Q: The target is a DUF1653 domain-containing protein from the Parcubacteria group, with this sequence: MPEIKKGRYRHYKGKDYLVIGEGCHHETREPMVLYVPLYGEFRIEIRPKEMFLEEVDMPEYNYKGPRFRYIVEDEK

The starting minibinder is: SKKEIEYLKKKYKSDKEFVKFLKTKKFKKLVKQLVEKLKKMGFSEKEIYELLDTLAFLIREERKRGFNFD

Predicted complex (target, then binder):
């Protein structure tokens, strides 16, 4: 699996998240991604890396592409 | 927790606006959640501080871009 860039990402539902790093679950050895939703209470989330990197096809959002898209510095 | 916040306040002491943010209840709660979850996952103290440094750096950059975490 590719290394995950740290920084701001946009979920296909339009919400943004701040990825701070990745790690491995000590019992399962599953690769995980650590990120903070940039909304609400900013509750940190730790999710499987494979799920974070998924490509999705979501017709109800007229979207086909990565579940989380990296936001480059100049993008709003 | 308190020592993580003091660490960050010292690191960013030249940026008074960001130090005010580091003192907020919302940021302190975020740090507490991070430390608790990482300890449960077996991260070392060194690894926790590295992730804390990354968190603070990235939040500071997003605030410079106009994002309001407050």
């Amino acid at each position: 699996m590719p290394e995950i860039k740290k920084g701001r990402y946009r979920h296909y539902k339009g919400k943004d998240y701040l990825v701070i790093g990745e790690g491995c679950h000590h019992e399962t050895r599953e690769p995980m991604v650590l990120y903070v939703p940039l909304y609400g209470e900013f509750r940190i989330e730790i999710r499987p890396k494979e799920m974070f990197l998924e490509e999705v096809d979501m017709p109800e959002y007229n979207y086909k592409g990565p579940r989380f898209r990296y936001i480059v510095e100049d993008e709003k | 927790s308190k020592k993580e916040i003091e660490y960050l306040k010292k690191k960013y002491k030249s940026d008074k606006e960001f130090v005010k943010f580091l003192k907020t209840k919302k940021f302190k709660k975020l740090v507490k959640q991070l430390v608790e979850k990482l300890k449960k996952m077996g991260f070392s103290e060194k690894e926790i501080y590295e992730l804390l440094d990354t968190l603070a750096f990235l939040i500071r950059e997003e605030r410079k871009r106009g994002f309001n975490f407050d």

A: All structures and effects on binding here are computed predictions, not measurements.

Q: Imagine a variant that differs from the starting binder only by I59A. How does its affinity compare?

A: Its predicted affinity is far lower, so the starting design stays. Binder Ile59, in helix 4, only grazes target Leu18, yet with alanine the binder has no reliable placement on the target. So small a contact doesn't explain the loss; isoleucine may be supporting the binder's own fold.

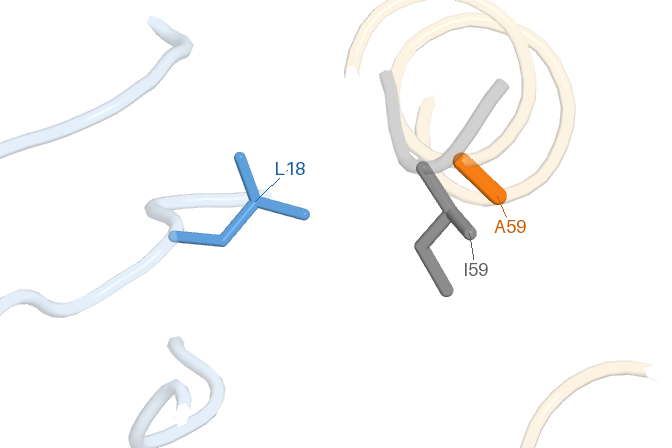
I59A beside target Leu18, with the old side chain in gray, the new one in orange and the target in blue. Here and below, any dashes link polar atoms that lie close in one sampled model; the description keeps to bonds found in a majority of the models.

Q: Does M41I+L55V weaken or strengthen the binder's grip?

A: It is predicted to weaken it greatly, and both mutations are dropped. Binder Met41, in helix 3, lies against target Ile46 and hydrogen-bonds through its backbone to target His26, while binder Leu55, in helix 4, rests on target Ile20. The variant cannot be placed with confidence. Both replacements are beta-branched and reach less far, which may suit these helical sites poorly, but their effects can't be separated.

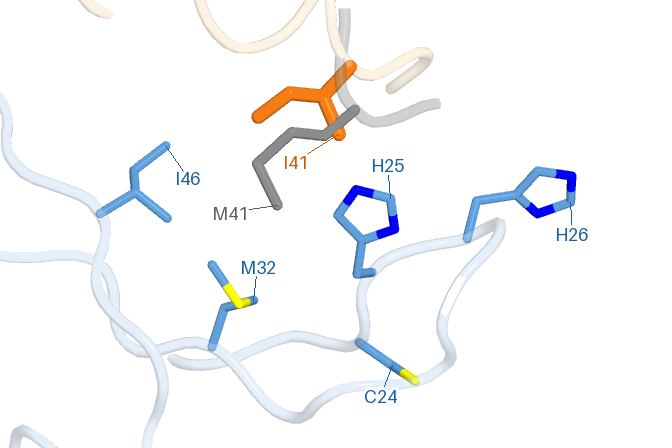
M41I with target His25, His26, Met32 and Ile46.

Q: Describe the change in predicted affinity from L51Y.

A: Predicted affinity rises sharply, making this the best design so far. Binder Leu51, in helix 4, only brushes target Ile20, Gly21 and Leu34. Tyrosine settles against target Gly21 and Leu34 and hydrogen-bonds to the backbone of target Glu22. Its ring probably fills the space over the glycine, which has no side chain, while its hydroxyl offers the strand a polar partner. Binder Met41 also gains contact with target Met32.

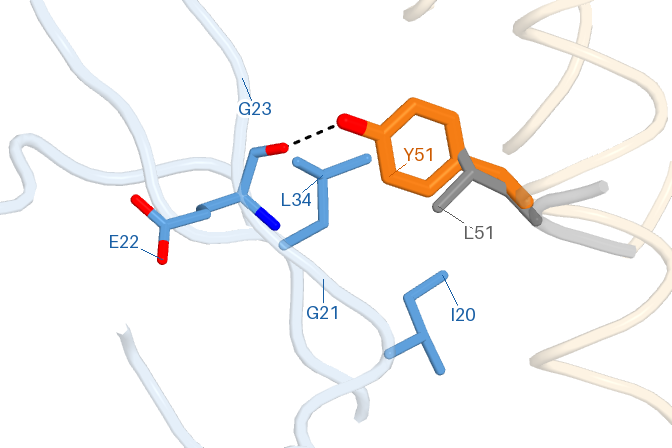
L51Y with target Ile20, Gly21, Glu22 and Leu34.

Q: Would Q33S+M41H hurt how the binder sticks?

A: Yes, it's predicted to hurt badly, so neither is kept. Binder Gln33, in helix 3, touches target Arg43 and hydrogen-bonds to the backbone of target Ile44, which serine hardly reaches. At binder position 41, histidine keeps target Ile46 but loses methionine's contacts with target His25 and Met32 and the backbone bond to His26. Both sites lose contact, so either could be responsible.

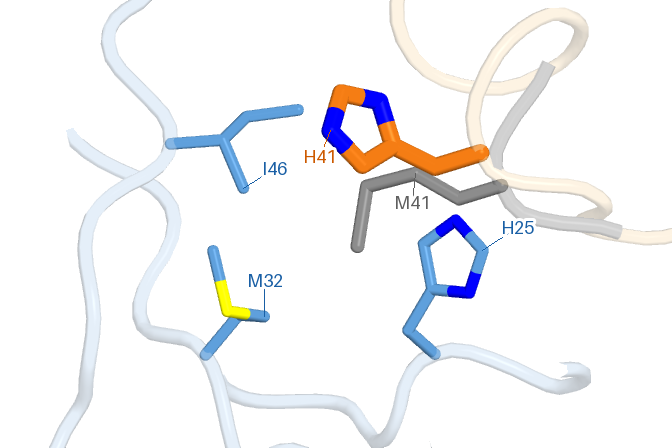
M41H with target His25, Met32 and Ile46.

Q: Suppose the best design so far changes only by K26V. How does affinity compare?

A: It is predicted to be higher, and K26V carries forward. Lysine and valine at this helix 3 position both lie against target Phe42. With valine, binder Leu30 also reaches that ring, and binder Lys29 no longer sits near the like charge of target Arg43. A compact, uncharged side chain plausibly suits this aromatic patch better.

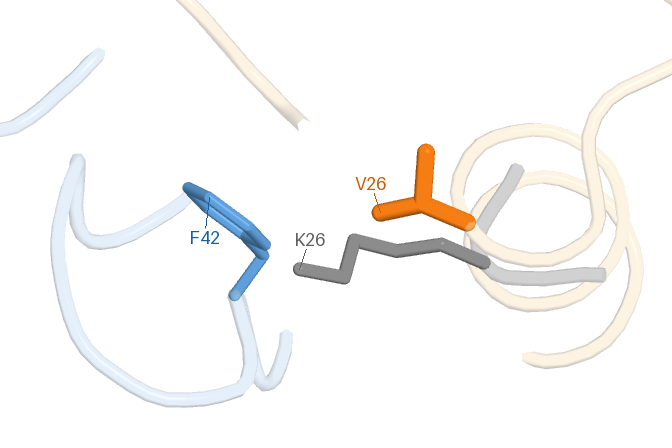
K26V beside target Phe42.

Q: Does L58T strengthen or weaken the hold on the target?

A: It greatly weakens the modelled hold, so leucine stays. Binder Leu58, in helix 4, covers target Gly7, Leu18 and Ile20, and with threonine no dependable binding arrangement emerges. Being shorter, more polar and less suited to a helix, threonine probably cannot cover this hydrophobic stretch of strands.

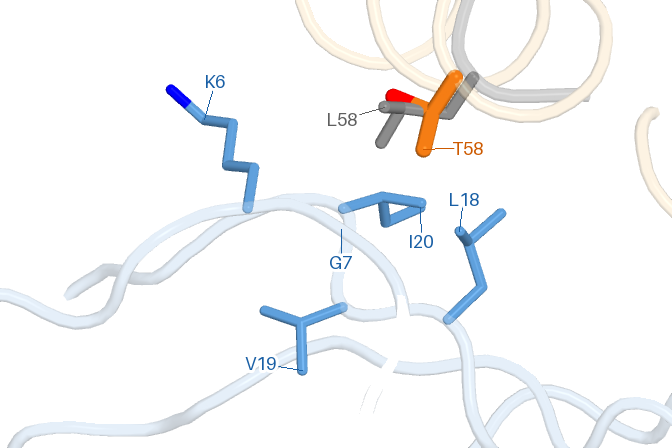
L58T with target Gly7, Leu18 and Ile20.

Q: What happens to predicted affinity with L55R?

A: It falls steeply, and the mutation is discarded. Binder Leu55 makes a hydrophobic contact with target Ile20, whereas the arginine variant's position on the target is uncertain. The likely difficulty is fitting a long, charged side chain into a nonpolar site.

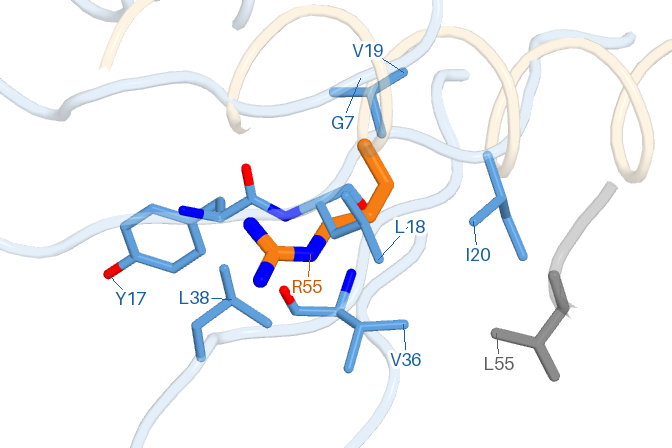
L55R, laid onto the earlier design's pose, with target Leu18, Val19, Ile20 and Val36.

Q: Would M41Y hurt binding?

A: No, it is expected to have no real effect, and the best design so far keeps Met41. Tyrosine preserves the contacts with target His25 and Ile46 and the backbone bond to target His26, but loses target Met32. Binder Leu30 and Lys37 also slip from target Val36 and Ile46, respectively. The ring seems an adequate substitute here, with no advantage.

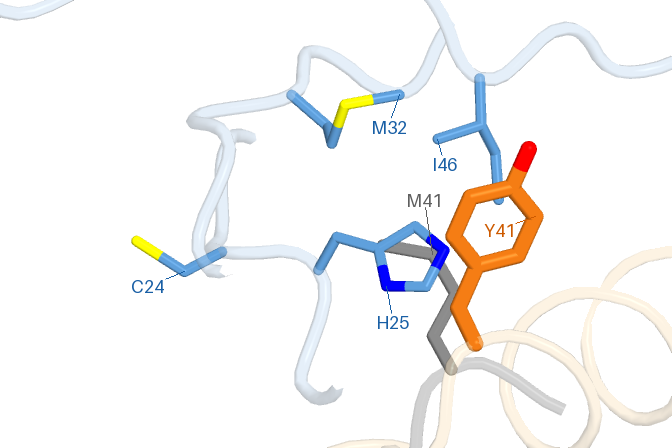
M41Y with target Cys24, His25, Met32 and Ile46.

Q: Imagine the best design so far with L38G+M41Y. How does its affinity compare?

A: Its computed affinity is higher, and both mutations carry forward. Glycine gives up the contact that binder Leu38, in helix 3, makes with target Leu34, but binder Phe43, in the adjoining loop, now meets target Cys24 and Leu34. Binder Tyr41 holds all of methionine's partners, including target Met32. Since M41Y alone changes little, the gain appears to need L38G, by itself or in combination. Removing the leucine may make room for the aromatic rings.

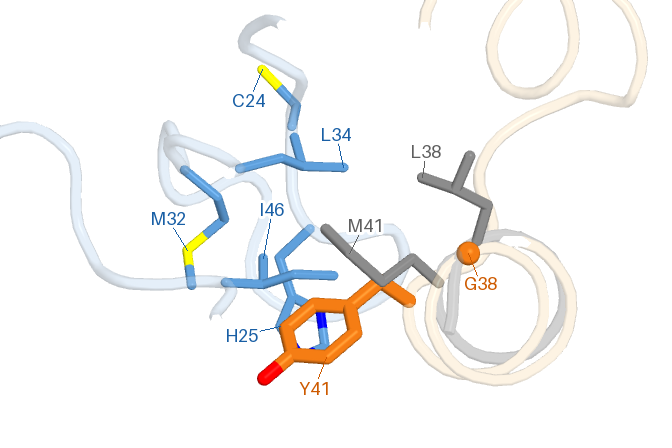
L38G+M41Y with target Cys24, His25, Met32, Leu34 and Ile46.

Q: Does Q33S+F43H tighten or loosen the grip?

A: It loosens the predicted grip, and the pair is left behind. Binder Ser33 keeps glutamine's contact and hydrogen bond with target Ile44. Binder His43 still touches target Leu34, but trades phenylalanine's packing against target Gly23 and Cys24 for a hydrogen bond to the Cys24 backbone. The salt bridge from binder Lys29 to target Glu41 also goes. A polar ring may cover this patch less well, though the serine could contribute too.

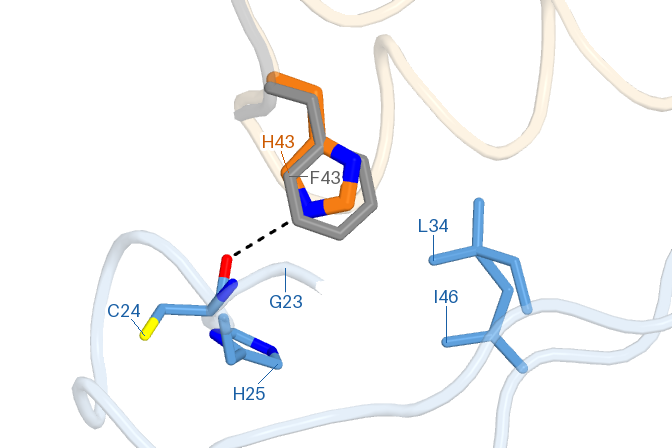
F43H with target Gly23, Cys24 and Leu34.

Q: Describe what Q33N does to predicted affinity.

A: Predicted affinity holds steady, so the binder keeps Gln33. Asparagine still lies against target Ile44 and bonds to its backbone, and it adds contact with target Arg43, while binder Leu30 loses target Phe42. The shorter amide apparently does much the same job.

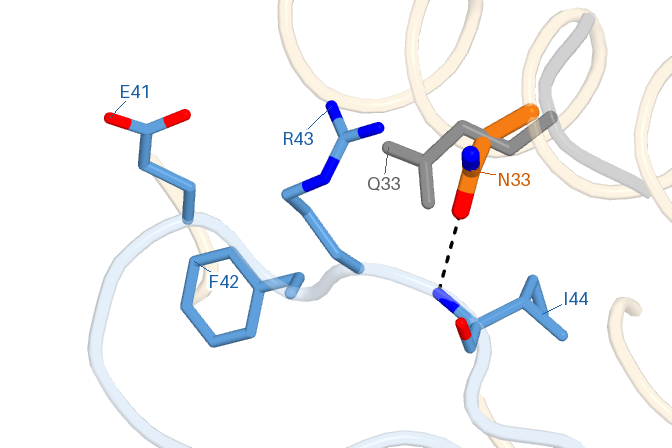
Q33N with target Phe42, Arg43 and Ile44.

Q: Would Q33N+R65K hurt how the binder sticks?

A: No, the prediction shows little effect, and neither is adopted. Binder Asn33 again holds target Ile44. Binder Arg65, in helix 4, forms a salt bridge with target Glu73 but also lies against the positively charged target Lys76; lysine merely skims Glu73. Losing an attraction and a repulsion together may roughly cancel out.

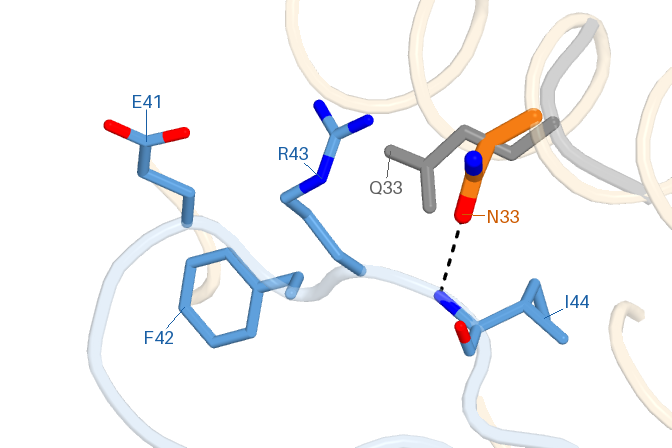
Q33N beside target Glu41, Phe42, Arg43 and Ile44.

Q: Picture a variant with V26M+E62Q. How does its affinity compare with the best design so far?

A: Expected affinity is comparable, so nothing changes. Binder Met26 touches target Phe42 as valine does. Binder Glu62, in helix 4, forms salt bridges with target Arg8 and Lys76; glutamine gives those up but hydrogen-bonds to Arg8 and stays against target Leu18. A neutral polar group may therefore be enough there, although the two mutations could be offsetting each other.

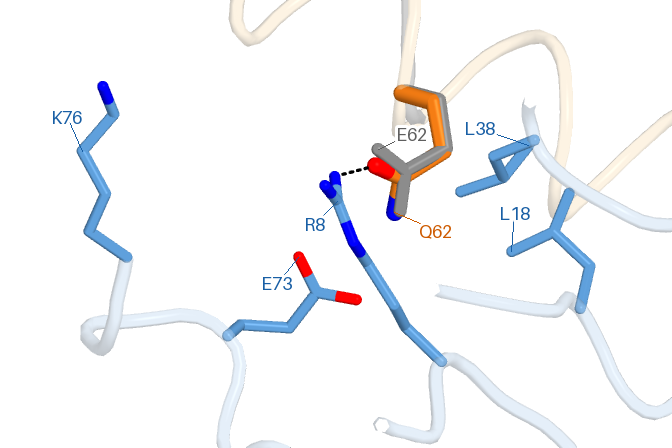
E62Q with target Arg8, Leu18 and Lys76.

Q: Does G42S weaken or strengthen the grip?

A: Neither: the modelled grip is essentially unchanged, and glycine stays. Binder Gly42, in the loop after helix 3, scarcely meets target His26. Serine makes fuller contact, but binder Tyr41 loses its backbone bond to that histidine and its contact with target Met32. The trade seems about even.

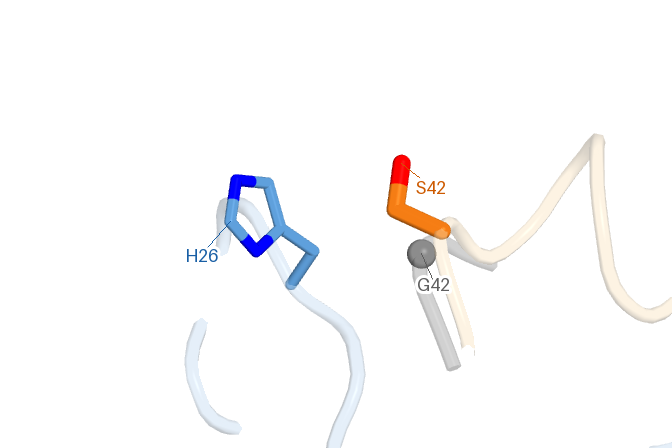
G42S beside target His26.

Q: How does predicted affinity respond to G42T+I59V?

A: It stays about level, and neither mutation is kept. Binder Thr42 rests on target His26 and hydrogen-bonds to it, while the backbone bond from binder Tyr41 is again lost. Binder Val59 grazes target Leu18 just as isoleucine does. Given the earlier result with alanine, valine may retain enough bulk to support the binder at that position.

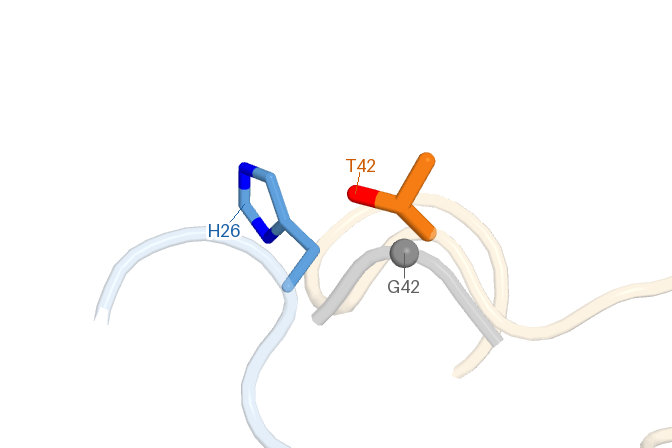
G42T beside target His26.

Q: Would Q33D hurt binding?

A: No, no real effect is predicted, and binder Gln33 remains. Aspartate keeps the contact with target Ile44 and the hydrogen bond to its backbone. Binder Lys29 loses its salt bridge to target Glu41 and binder Leu30 leaves target Phe42, while binder Lys37 gains packing against target Ile44. Position 33 seems to tolerate a negative charge without profiting from it.

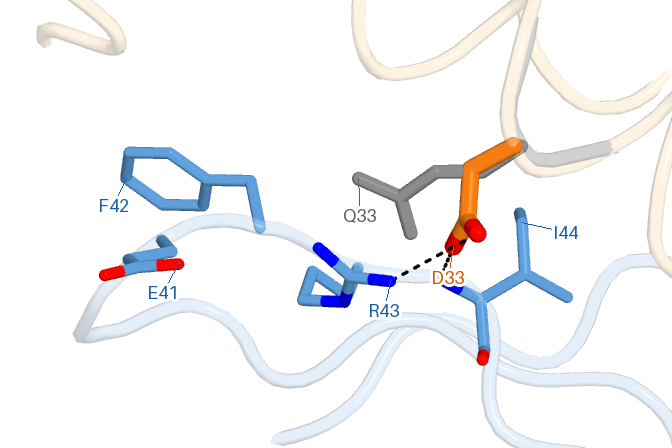
Q33D with target Glu41, Arg43 and Ile44.

Q: Suppose the only difference from the best design so far is Y51R+E62L. How does affinity compare?

A: Predicted affinity is lower, so both are dropped. Binder Arg51 keeps the hydrogen bond to the backbone of target Glu22 but loses tyrosine's packing against target Gly21, Glu22 and Leu34. Binder Leu62 touches target Arg8, Leu18 and Leu38, yet cannot form glutamate's salt bridges. The missing ring, the missing polar partner for target Arg8, or both could account for the decline.

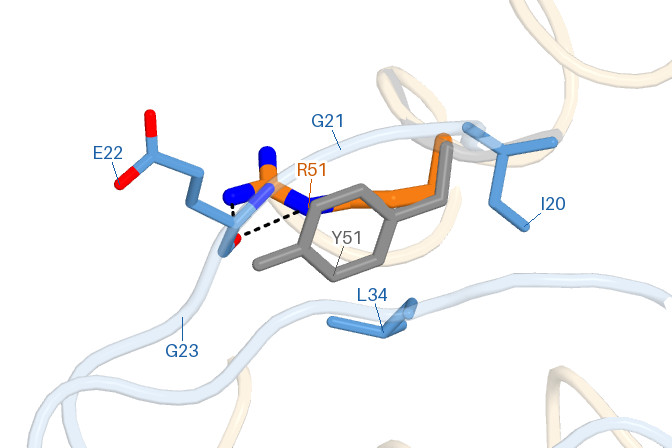
Y51R with target Gly21, Glu22 and Leu34.

Q: Does R65K by itself strengthen or weaken the hold?

A: Neither, as the computed hold is about the same, and binder Arg65 stays. Lysine touches target Glu73 without the salt bridge and no longer crowds target Lys76. This fits the result for Q33N+R65K and suggests that these charge interactions contribute little overall.

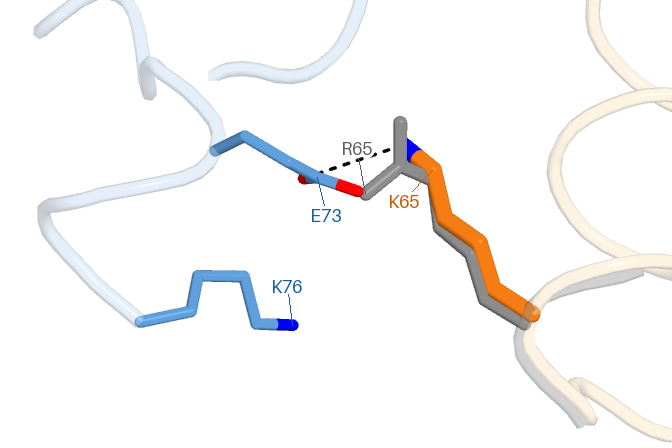
R65K with target Glu73 and Lys76.

Q: Describe the change in predicted affinity from Y51T.

A: Predicted affinity falls, so the binder keeps Tyr51. Threonine touches target Ile20 but loses the packing against target Gly21, Glu22 and Leu34, along with the hydrogen bond to the Glu22 backbone. Like the original leucine, it appears too short to span the surface that tyrosine covers.

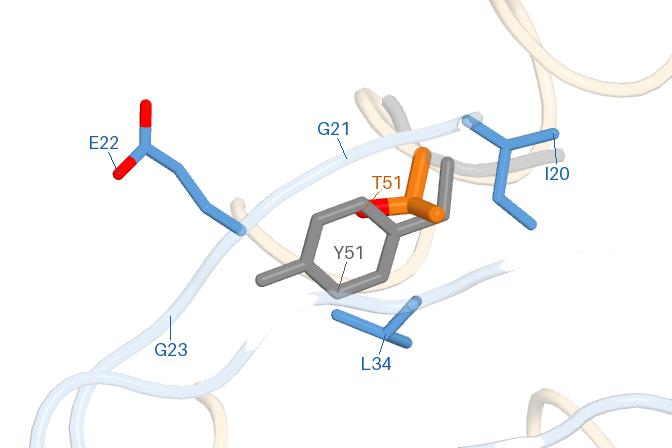
Y51T with target Ile20, Gly21, Glu22 and Leu34.

Q: Which design is best overall?

A: The one carrying K26V+L38G+M41Y+L51Y, which is predicted to bind far better than the start and has a confidently modelled interface. Its sequence is: SKKEIEYLKKKYKSDKEFVKFLKTKVFKKLVKQLVEKGKKYGFSEKEIYEYLDTLAFLIREERKRGFNFD

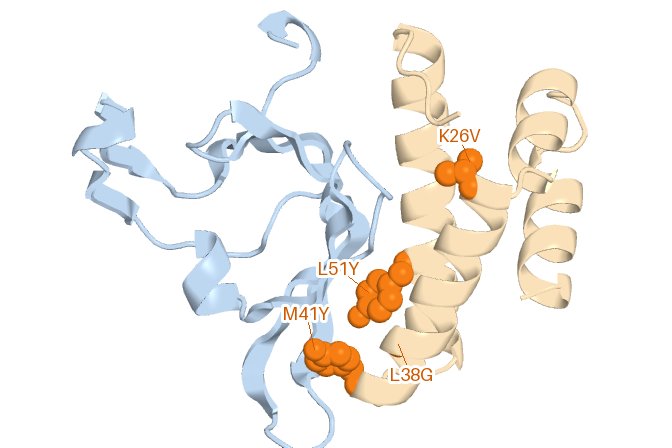
The whole final complex, with the target in pale blue, the binder in pale orange and the side chains changed by K26V+L38G+M41Y+L51Y as orange spheres.

Q: What does this target want from a binder?

A: The predictions favor hydrophobic cover for its strands, with hydrogen bonds to its exposed backbone. The clearest preference is tyrosine at binder position 51, lying over target Gly21 and Leu34 and bonding to Glu22. Further along helix 4, they favor leucines at 55 and 58, by target Ile20 and Gly7, and a branched hydrophobic residue at 59.

Around target Phe42, they favor a nonpolar residue such as valine at binder position 26, alongside binder Leu30, Phe67 and Phe69, whose contacts are modelled but not tested by mutation. Binder position 41 suits methionine or tyrosine against target His25, Met32 and Ile46. It fares best as tyrosine paired with Gly38, with binder Phe43 reaching target Cys24 and Leu34.

There is more freedom elsewhere on the binder: position 33 accepts glutamine, asparagine or aspartate, 42 accepts glycine or a small polar residue, and 65 accepts arginine or lysine. Glutamate, or perhaps glutamine, serves at 62 opposite target Arg8.

The predictions argue against arginine at binder position 55, threonine at 51 or 58, and alanine at 59. They also disfavor M41I+L55V, Q33S+M41H, Q33S+F43H and Y51R+E62L, though only as pairs. Those last two suggest that a hydrogen bond may not make up for lost packing on this surface.